Designing a minibinder against a YlbF family regulator

The starting design is a 73-residue minibinder that lays two helices against a YlbF family regulator from Phycisphaeraceae, or possibly one domain of that protein. All structures and binding effects described here come from computation, not experiment.

Target sequence: MSDKQAILDAATEVGKLLKGSDAVERLNAAAKAFRDDVTAQRTVVDFNRFLQTLAQKESQGQPIEVEDKRKLTELQDKVASDPQLRNMQKAQMDYVDLLRAVDQAIQAQTGVDDATAGAGGGGNPFGG

Starting design: SSFSAALRLYRAMQQEMQELAERAEEAVEEEAESEESEEEKREAEERARNFIFFLRIRHVMFQVGLFRLVLSD

Computed backbone of the complex, before any changes:
């Protein structure tokens, strides 16, 4: 077995352990709850549809009006307050935290001091 | 303006997400054509659906945060 294949086999075993962890189980449960919640799905669809409308206005040189910004704020508040989306966000944050801990455990063994270790794996550079 | 820049970023990210979803669908079809068992084919499809699903949710939450910041200025 090549050295690379041995590393990948170990990573697969880590993946199996992650699949059974509380963090991944809560993430999957949050996903199922969202998929089963018509209100949560409609809230996301309405937000995206309105953003697409505003993006089209901007690309065509049409002015963005005060009422447009007011409606966007209203839709943002609905997304931010939706119980399923809040639960999903919390579950995603917990999973990212677990991946950071796994990465730190790896770095502790290799002895490589990675300046990006604090930024975490799977992170969105825009703070998502 | 910051708001206009955020709208342009939204469009770019939507386009990239669509391209990633299309690539994920193509990868599943190529894997299915490699003559795997029905179970392996079903698992590949499930992985692709989950990838696209979590990507879309992450993108929505990012957009909410971005526009909340931009509108609060």
């Amino acid at each position: 077995m090549s050295d690379k294949q041995a590393i990948l086999d170990a990573a697969t075993e880590v993946g199996k352990l992650l699949k059974g962890s509380d963090a991944v189980e809560r993430l999957n449960a949050a996903a199922k709850a969202f998929r089963d919640d018509v209100t949560a799905q409609r809230t996301v669809v309405d937000f995206n549809r309105f953003l697409q409308t505003l993006a089209q206005k901007e690309s065509q040189g049409q002015p963005i009006e005060v009422e447009d910004k007011r409606k966007l704020t209203e839709l943002q508040d609905k997304v931010a307050s939706d119980p399923q989306l809040r639960n999903m966000q919390k579950a995603q944050m917990d999973y990212v935290d677990l991946l950071r801990a796994v990465d730190q455990a790896i770095q502790a063994q290799t002895g490589v001091d990675d300046a990006t270790a604090g930024a975490g794996g799977g992170g969105n550079p825009f703070g998502g | 303006s910051s708001f206009s820049a955020a709208l342009r970023l939204y469009r770019a990210m939507q386009q990239e997400m669509q391209e990633l979803a299309e690539r994920a669908e193509e990868a599943v079809e190529e894997e299915a054509e490699s003559e795997e068992s029905e179970e392996e084919k079903r698992e590949a499809e499930e992985r692709a659906r989950n990838f696209i699903f979590f990507l879309r949710i992450r993108h929505v939450m990012f957009q909410v945060g971005l526009f909340r910041l931009v509108l609060s200025d």

Binder helix 1 runs along the target from N48 to I64, while helix 2 covers a largely hydrophobic surface that includes target F34, F47, L72 and M88. Each step edits the working design, the best binder so far, and edited residues always belong to the binder.

1. R68, on helix 2, only grazes target Q76. Does R68H cost any predicted binding? Result: No, predicted binding holds about level. Histidine grazes Q76 too, so the position seems to contribute little here. The edit is not kept.

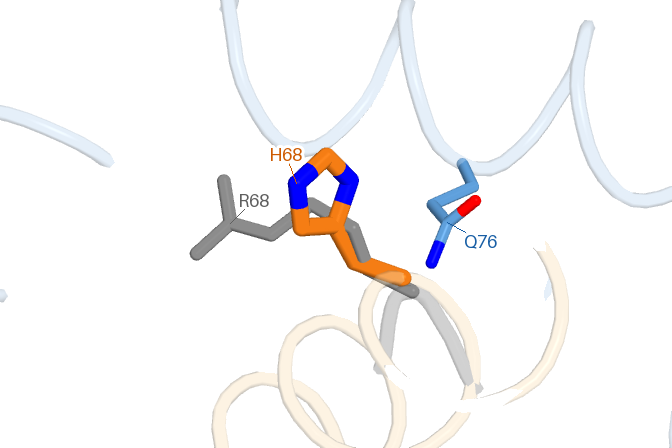
R68H beside target Q76, with the old side chain gray, the new one orange and target residues blue. Throughout, dashed lines are the polar contacts of just the one model drawn; a bond that most other predictions lack is treated as absent in the text.

2. L7, on helix 1, touches target L54, A55, E58 and I64. On helix 2, I57 meets target F34 and M88, and V60 meets F47. If only improvements are kept, does L7M with I57V and V60I qualify? Result: It doesn't; predicted binding falls sharply. M7 loses target I64, and binder R8 loses its salt bridge to target E58. Although V57 adds target L85 and I60 adds V44 and V79, the reshaped side chains may seat the helices less well. No single edit can be blamed.

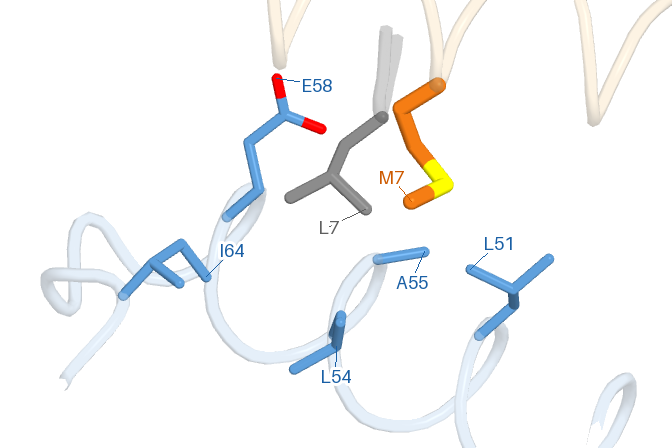
L7M among target L51, L54, A55, E58 and I64.

3. L71, near the end of helix 2, rests against target K69 and L72. Would L71I make a stronger or weaker binder? Result: Neither; the prediction is comparable, and L71 stays. Isoleucine keeps L72 but loses K69, suggesting that the K69 contact matters little.

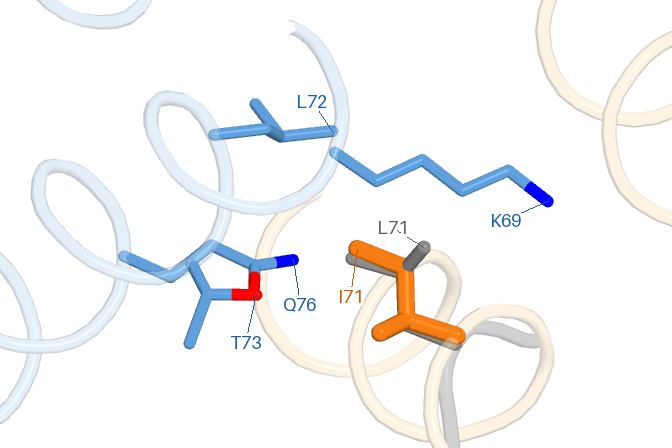
L71I near target K69, L72, T73 and Q76.

4. F67, on helix 2, lies against target L51 and L72. Does F67K cost anything? Result: Yes, much predicted binding is lost, and F67 stays. The variant cannot be placed reliably on the target. A charged amine is probably a poor substitute for a ring that covers leucines.

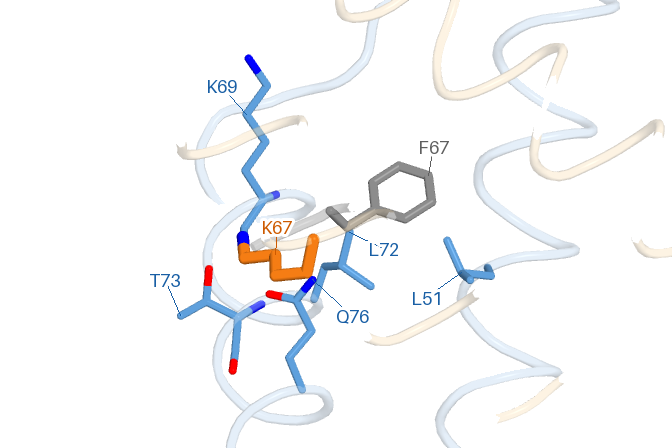
F67K overlaid on the earlier design's pose, near target L51, L72 and Q76.

5. S4, on helix 1, hydrogen-bonds to target E58. Does S4R qualify as an improvement? Result: It doesn't; predicted binding is flat. Arginine leans on E58 and hydrogen-bonds to the backbone of target Q62, apparently an even trade.

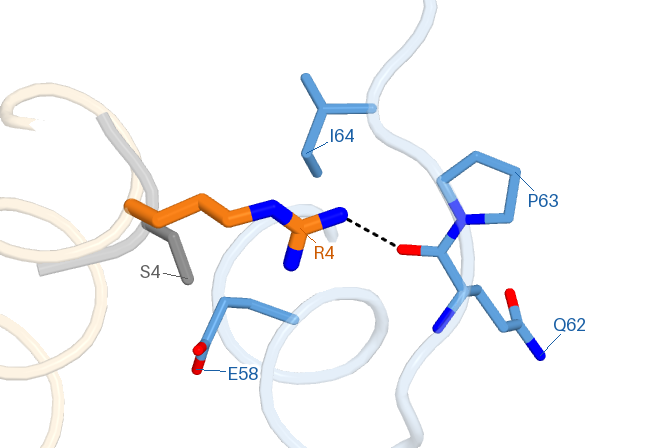
S4R near target E58, Q62, P63 and I64.

6. R11, on helix 1, touches target A55. On helix 2, F53 sits among target A31, F34, R35 and M88, and R58 skims Q92. Would R11W, F53Y and R58L together strengthen or weaken binding? Result: The predicted binder is far weaker, and the edits are dropped. W11 and L58 touch what their predecessors did, but Y53 loses A31 and M88. Its added hydroxyl may fit poorly, though the step does not isolate that edit.

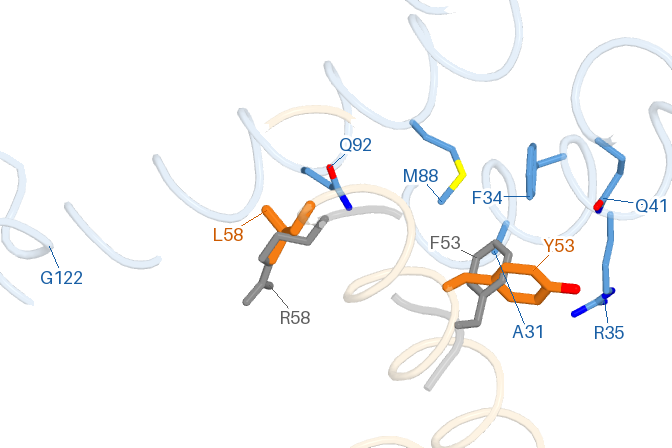
F53Y and R58L, with target A31, F34, R35, M88 and Q92.

7. Q63, on helix 2, contacts target F47 and L51. Does Q63S come at a cost? Result: No, predicted binding improves, and this becomes the working design. Serine touches only F47, and binder Y10 loses target A55, so added contacts do not explain the gain. Perhaps a long polar side chain is awkward against this hydrophobic patch.

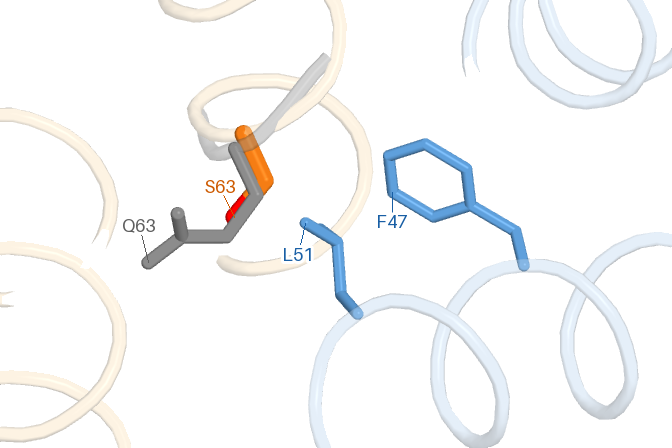
Q63S beside target F47 and L51.

8. F3, at the start of helix 1, nestles against target I64, K69 and L72. On helix 2, M61 touches target Q89, and L71 meets K69 and L72. Does F3Y with M61R and L71I earn a place? Result: It doesn't; predicted binding drops steeply, with no dependable placement. Since L71I alone was tolerated in step 3, suspicion falls on the new hydroxyl at 3, the new charge at 61, or their combination.

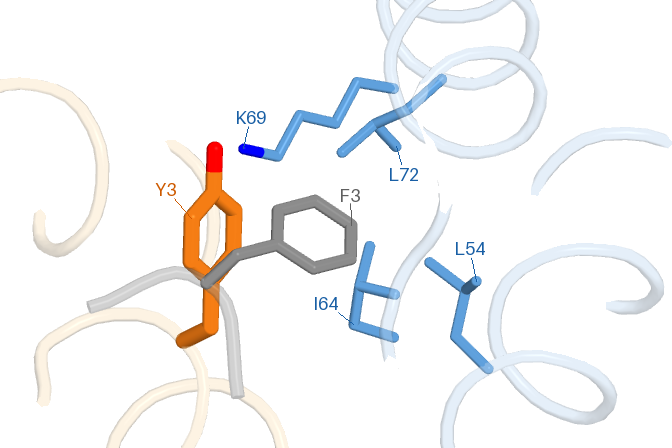
F3Y among target L54, I64, K69 and L72.

9. F3 still meets target I64, K69 and L72, and I57 meets F34 and M88. Y10, on helix 1, lies against target L51 and Q52 and hydrogen-bonds to the N48 backbone. Would you call F3E with Y10T and I57Y stronger or weaker? Result: Far weaker in the prediction, so it is discarded. No trustworthy complex emerges. Charging a hydrophobic contact, shortening Y10 and crowding position 57 are all plausible causes.

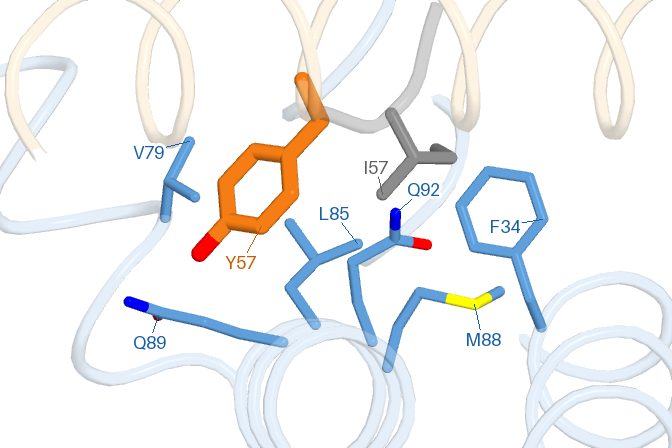
I57Y near target F34, V79, L85 and M88.

10. L7 sits against target L54, A55, E58 and I64. Is there a price for L7I? Result: Yes, predicted binding declines, and leucine stays. Isoleucine has the same neighbours, while binder F3 gains target L54 and binder F53 loses target R35. These contacts give no clear explanation, but branching next to the backbone may suit this helical site less well.

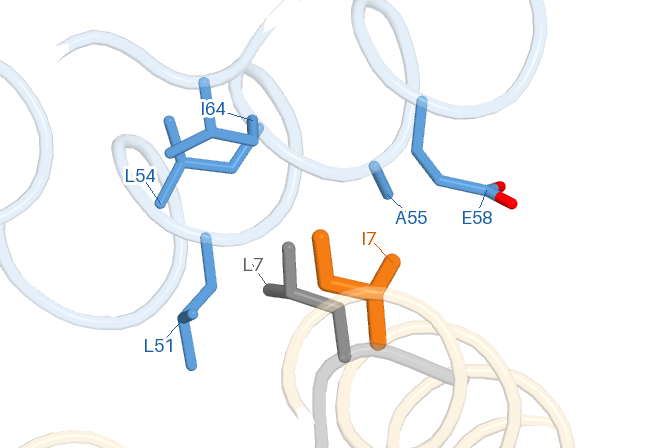
L7I among target L51, L54, A55, E58 and I64.

11. On helix 2, A44 has no lasting target contact, F53 occupies the site at target A31, F34, R35 and M88, and M61 touches Q89. Does A44L with F53V and M61F make the cut? Result: It qualifies; predicted binding rises, and all three edits enter the working design. L44 stays clear of the target, V53 keeps the ring's neighbours, and F61 adds target V79 and L85. Binder E46 forms a salt bridge with target R35, though binder R49 also brings a like charge close. Wider hydrophobic coverage may help, but the credit belongs to the set.

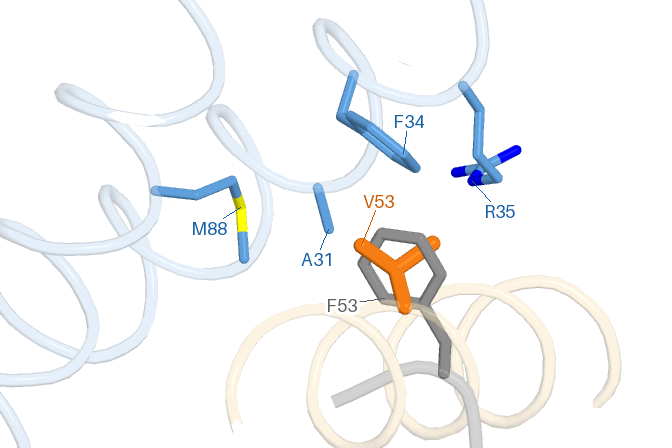
F53V among target A31, F34, R35 and M88.

12. F51, on helix 2, makes no consistent target contact. Would F51E strengthen or weaken the binder? Result: Neither; predicted binding is much as before, and F51 stays. Glutamate also stays off the target, which probably explains the tolerance. Binder N50 loses a hydrogen bond to target N28 without evident cost.

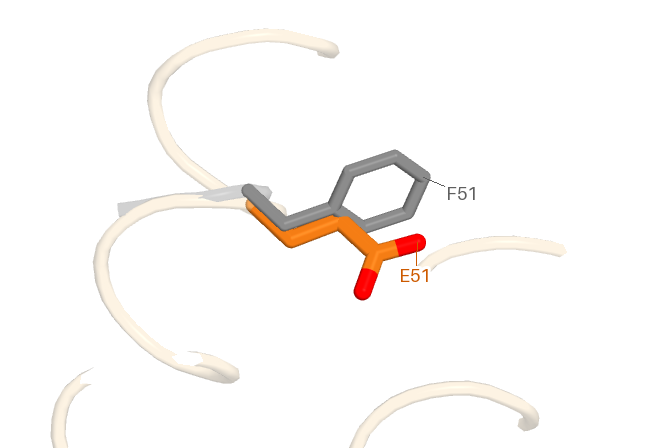
F51E, with no target residue close enough to draw.

13. V53 touches target A31, F34, R35 and M88. Does V53W cost anything? Result: Yes, predicted binding is lost, and valine stays. Tryptophan keeps only F34 and reaches toward target Q41, while binder N50 and F54 both lose target A31. The large ring probably pushes this part of helix 2 out of position.

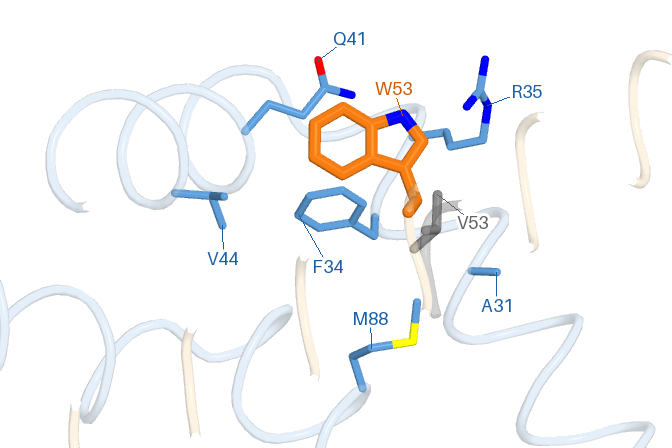
V53W near target A31, F34, R35, Q41 and M88.

14. On helix 2, R49 lies against the like-charged target R35, R58 brushes Q92, and F61 covers V79, L85 and Q89. Does R49D with R58Y and F61N qualify as a gain? Result: It doesn't; predicted binding is level. D49 hardly reaches R35, Y58 finds target F126, and N61 keeps only Q89. Relieved repulsion and a new aromatic contact may offset the lost coverage, or each effect may be small.

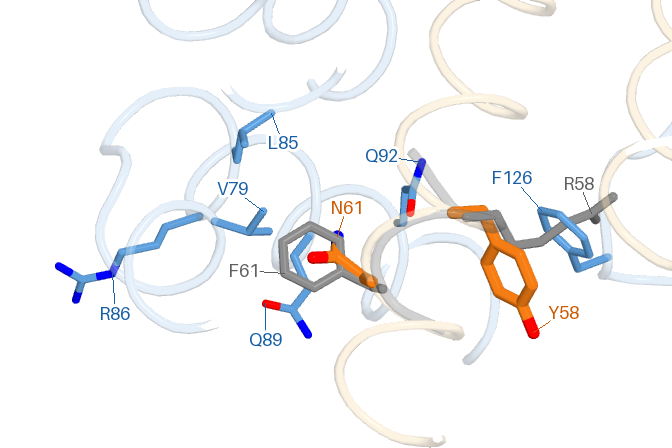
F61N and R58Y, with target V79, L85, Q89, Q92 and F126.

15. On helix 2, V64 touches target F47, Q76 and V79, with a backbone hydrogen bond to Q76. F67 covers target L51 and L72, and R68 now forms a salt bridge with D77. Is V64F with F67Q and R68Q stronger or weaker? Result: Much weaker as predicted, and not kept. Its position on the target is uncertain. As in step 4, a polar residue replaces F67, which could suffice, although bulk at 64 or removing the charge at 68 may contribute.

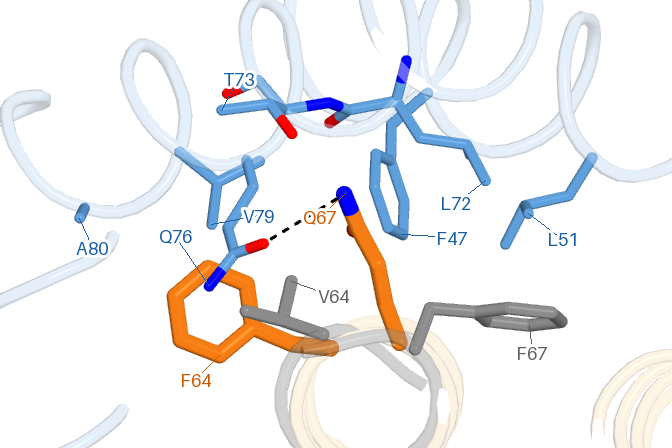
V64F and F67Q, with target F47, L51, L72, Q76 and V79.

16. L20, on helix 1, and R47, on helix 2, have no stable target contacts, while I57 touches target F34, M88 and Q92. Does L20E with R47D and I57L cost any binding? Result: No, predicted binding increases, and the working design takes all three. E20 remains off the target, D47 forms a salt bridge with target K19, and L57 trades Q92 for V44 and L85. Binder F61 also gains target M88 and Q92. Both charge pairing and hydrophobic fit could contribute.

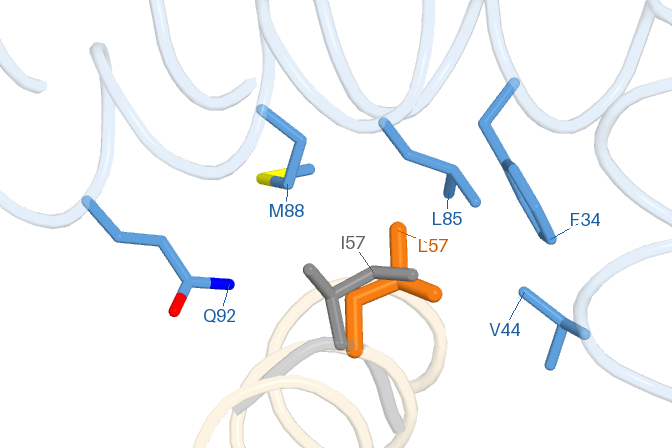
I57L among target F34, V44, L85, M88 and Q92.

17. R68 pairs with target D77. Does R68K count as an improvement? Result: It doesn't; predicted binding is about unchanged. Lysine gives up the salt bridge and merely skims target Q76, while binder Q14 gains contact with target Q52. Together with step 1, this suggests that position 68 is forgiving.

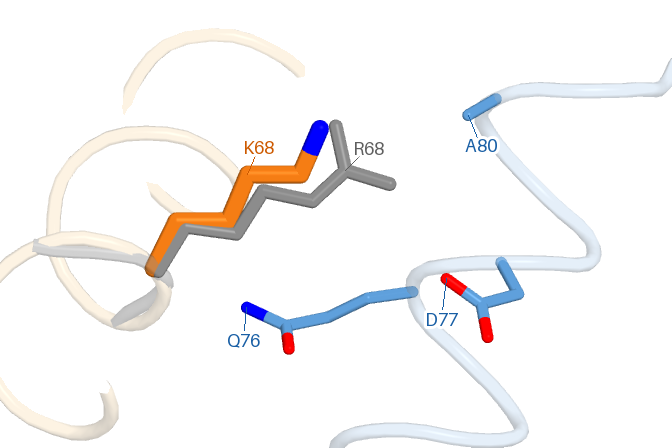
R68K near target Q76, D77 and A80.

The best design comes from step 16 and carries L20E, A44L, R47D, F53V, I57L, M61F and Q63S. Its interface is modelled with confidence, and its predicted binding is far better than the start's.

Final design: SSFSAALRLYRAMQQEMQEEAERAEEAVEEEAESEESEEEKRELEEDARNFIVFLRLRHVFFSVGLFRLVLSD

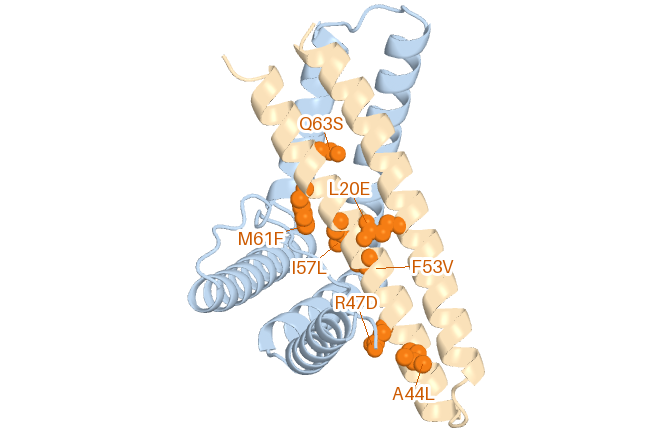
The final complex, with the target pale blue, the binder pale orange and side chains changed from the start as orange spheres.

For this target, the predictions favor a hydrophobic core with carefully sized side chains. The clearest preferences, each tested alone, are phenylalanine over lysine at binder position 67 against target L51 and L72, leucine over isoleucine at 7, serine over glutamine at 63 beside target F47, and valine over tryptophan at 53 beside target A31 and F34.

Grouped edits give weaker support for keeping F3, Y10, V60 and V64, and for L57 and F61 against target L85 and M88, although a variant with N61 holds level. At the rim, the favored design pairs binder R8, E46 and D47 with target E58, R35 and K19, respectively, while positions 4, 51, 68 and 71 tolerate the single edits tried. The predictions argue for avoiding polar or charged replacements for F3 and F67, and oversized rings at 53 and possibly at 57 and 64.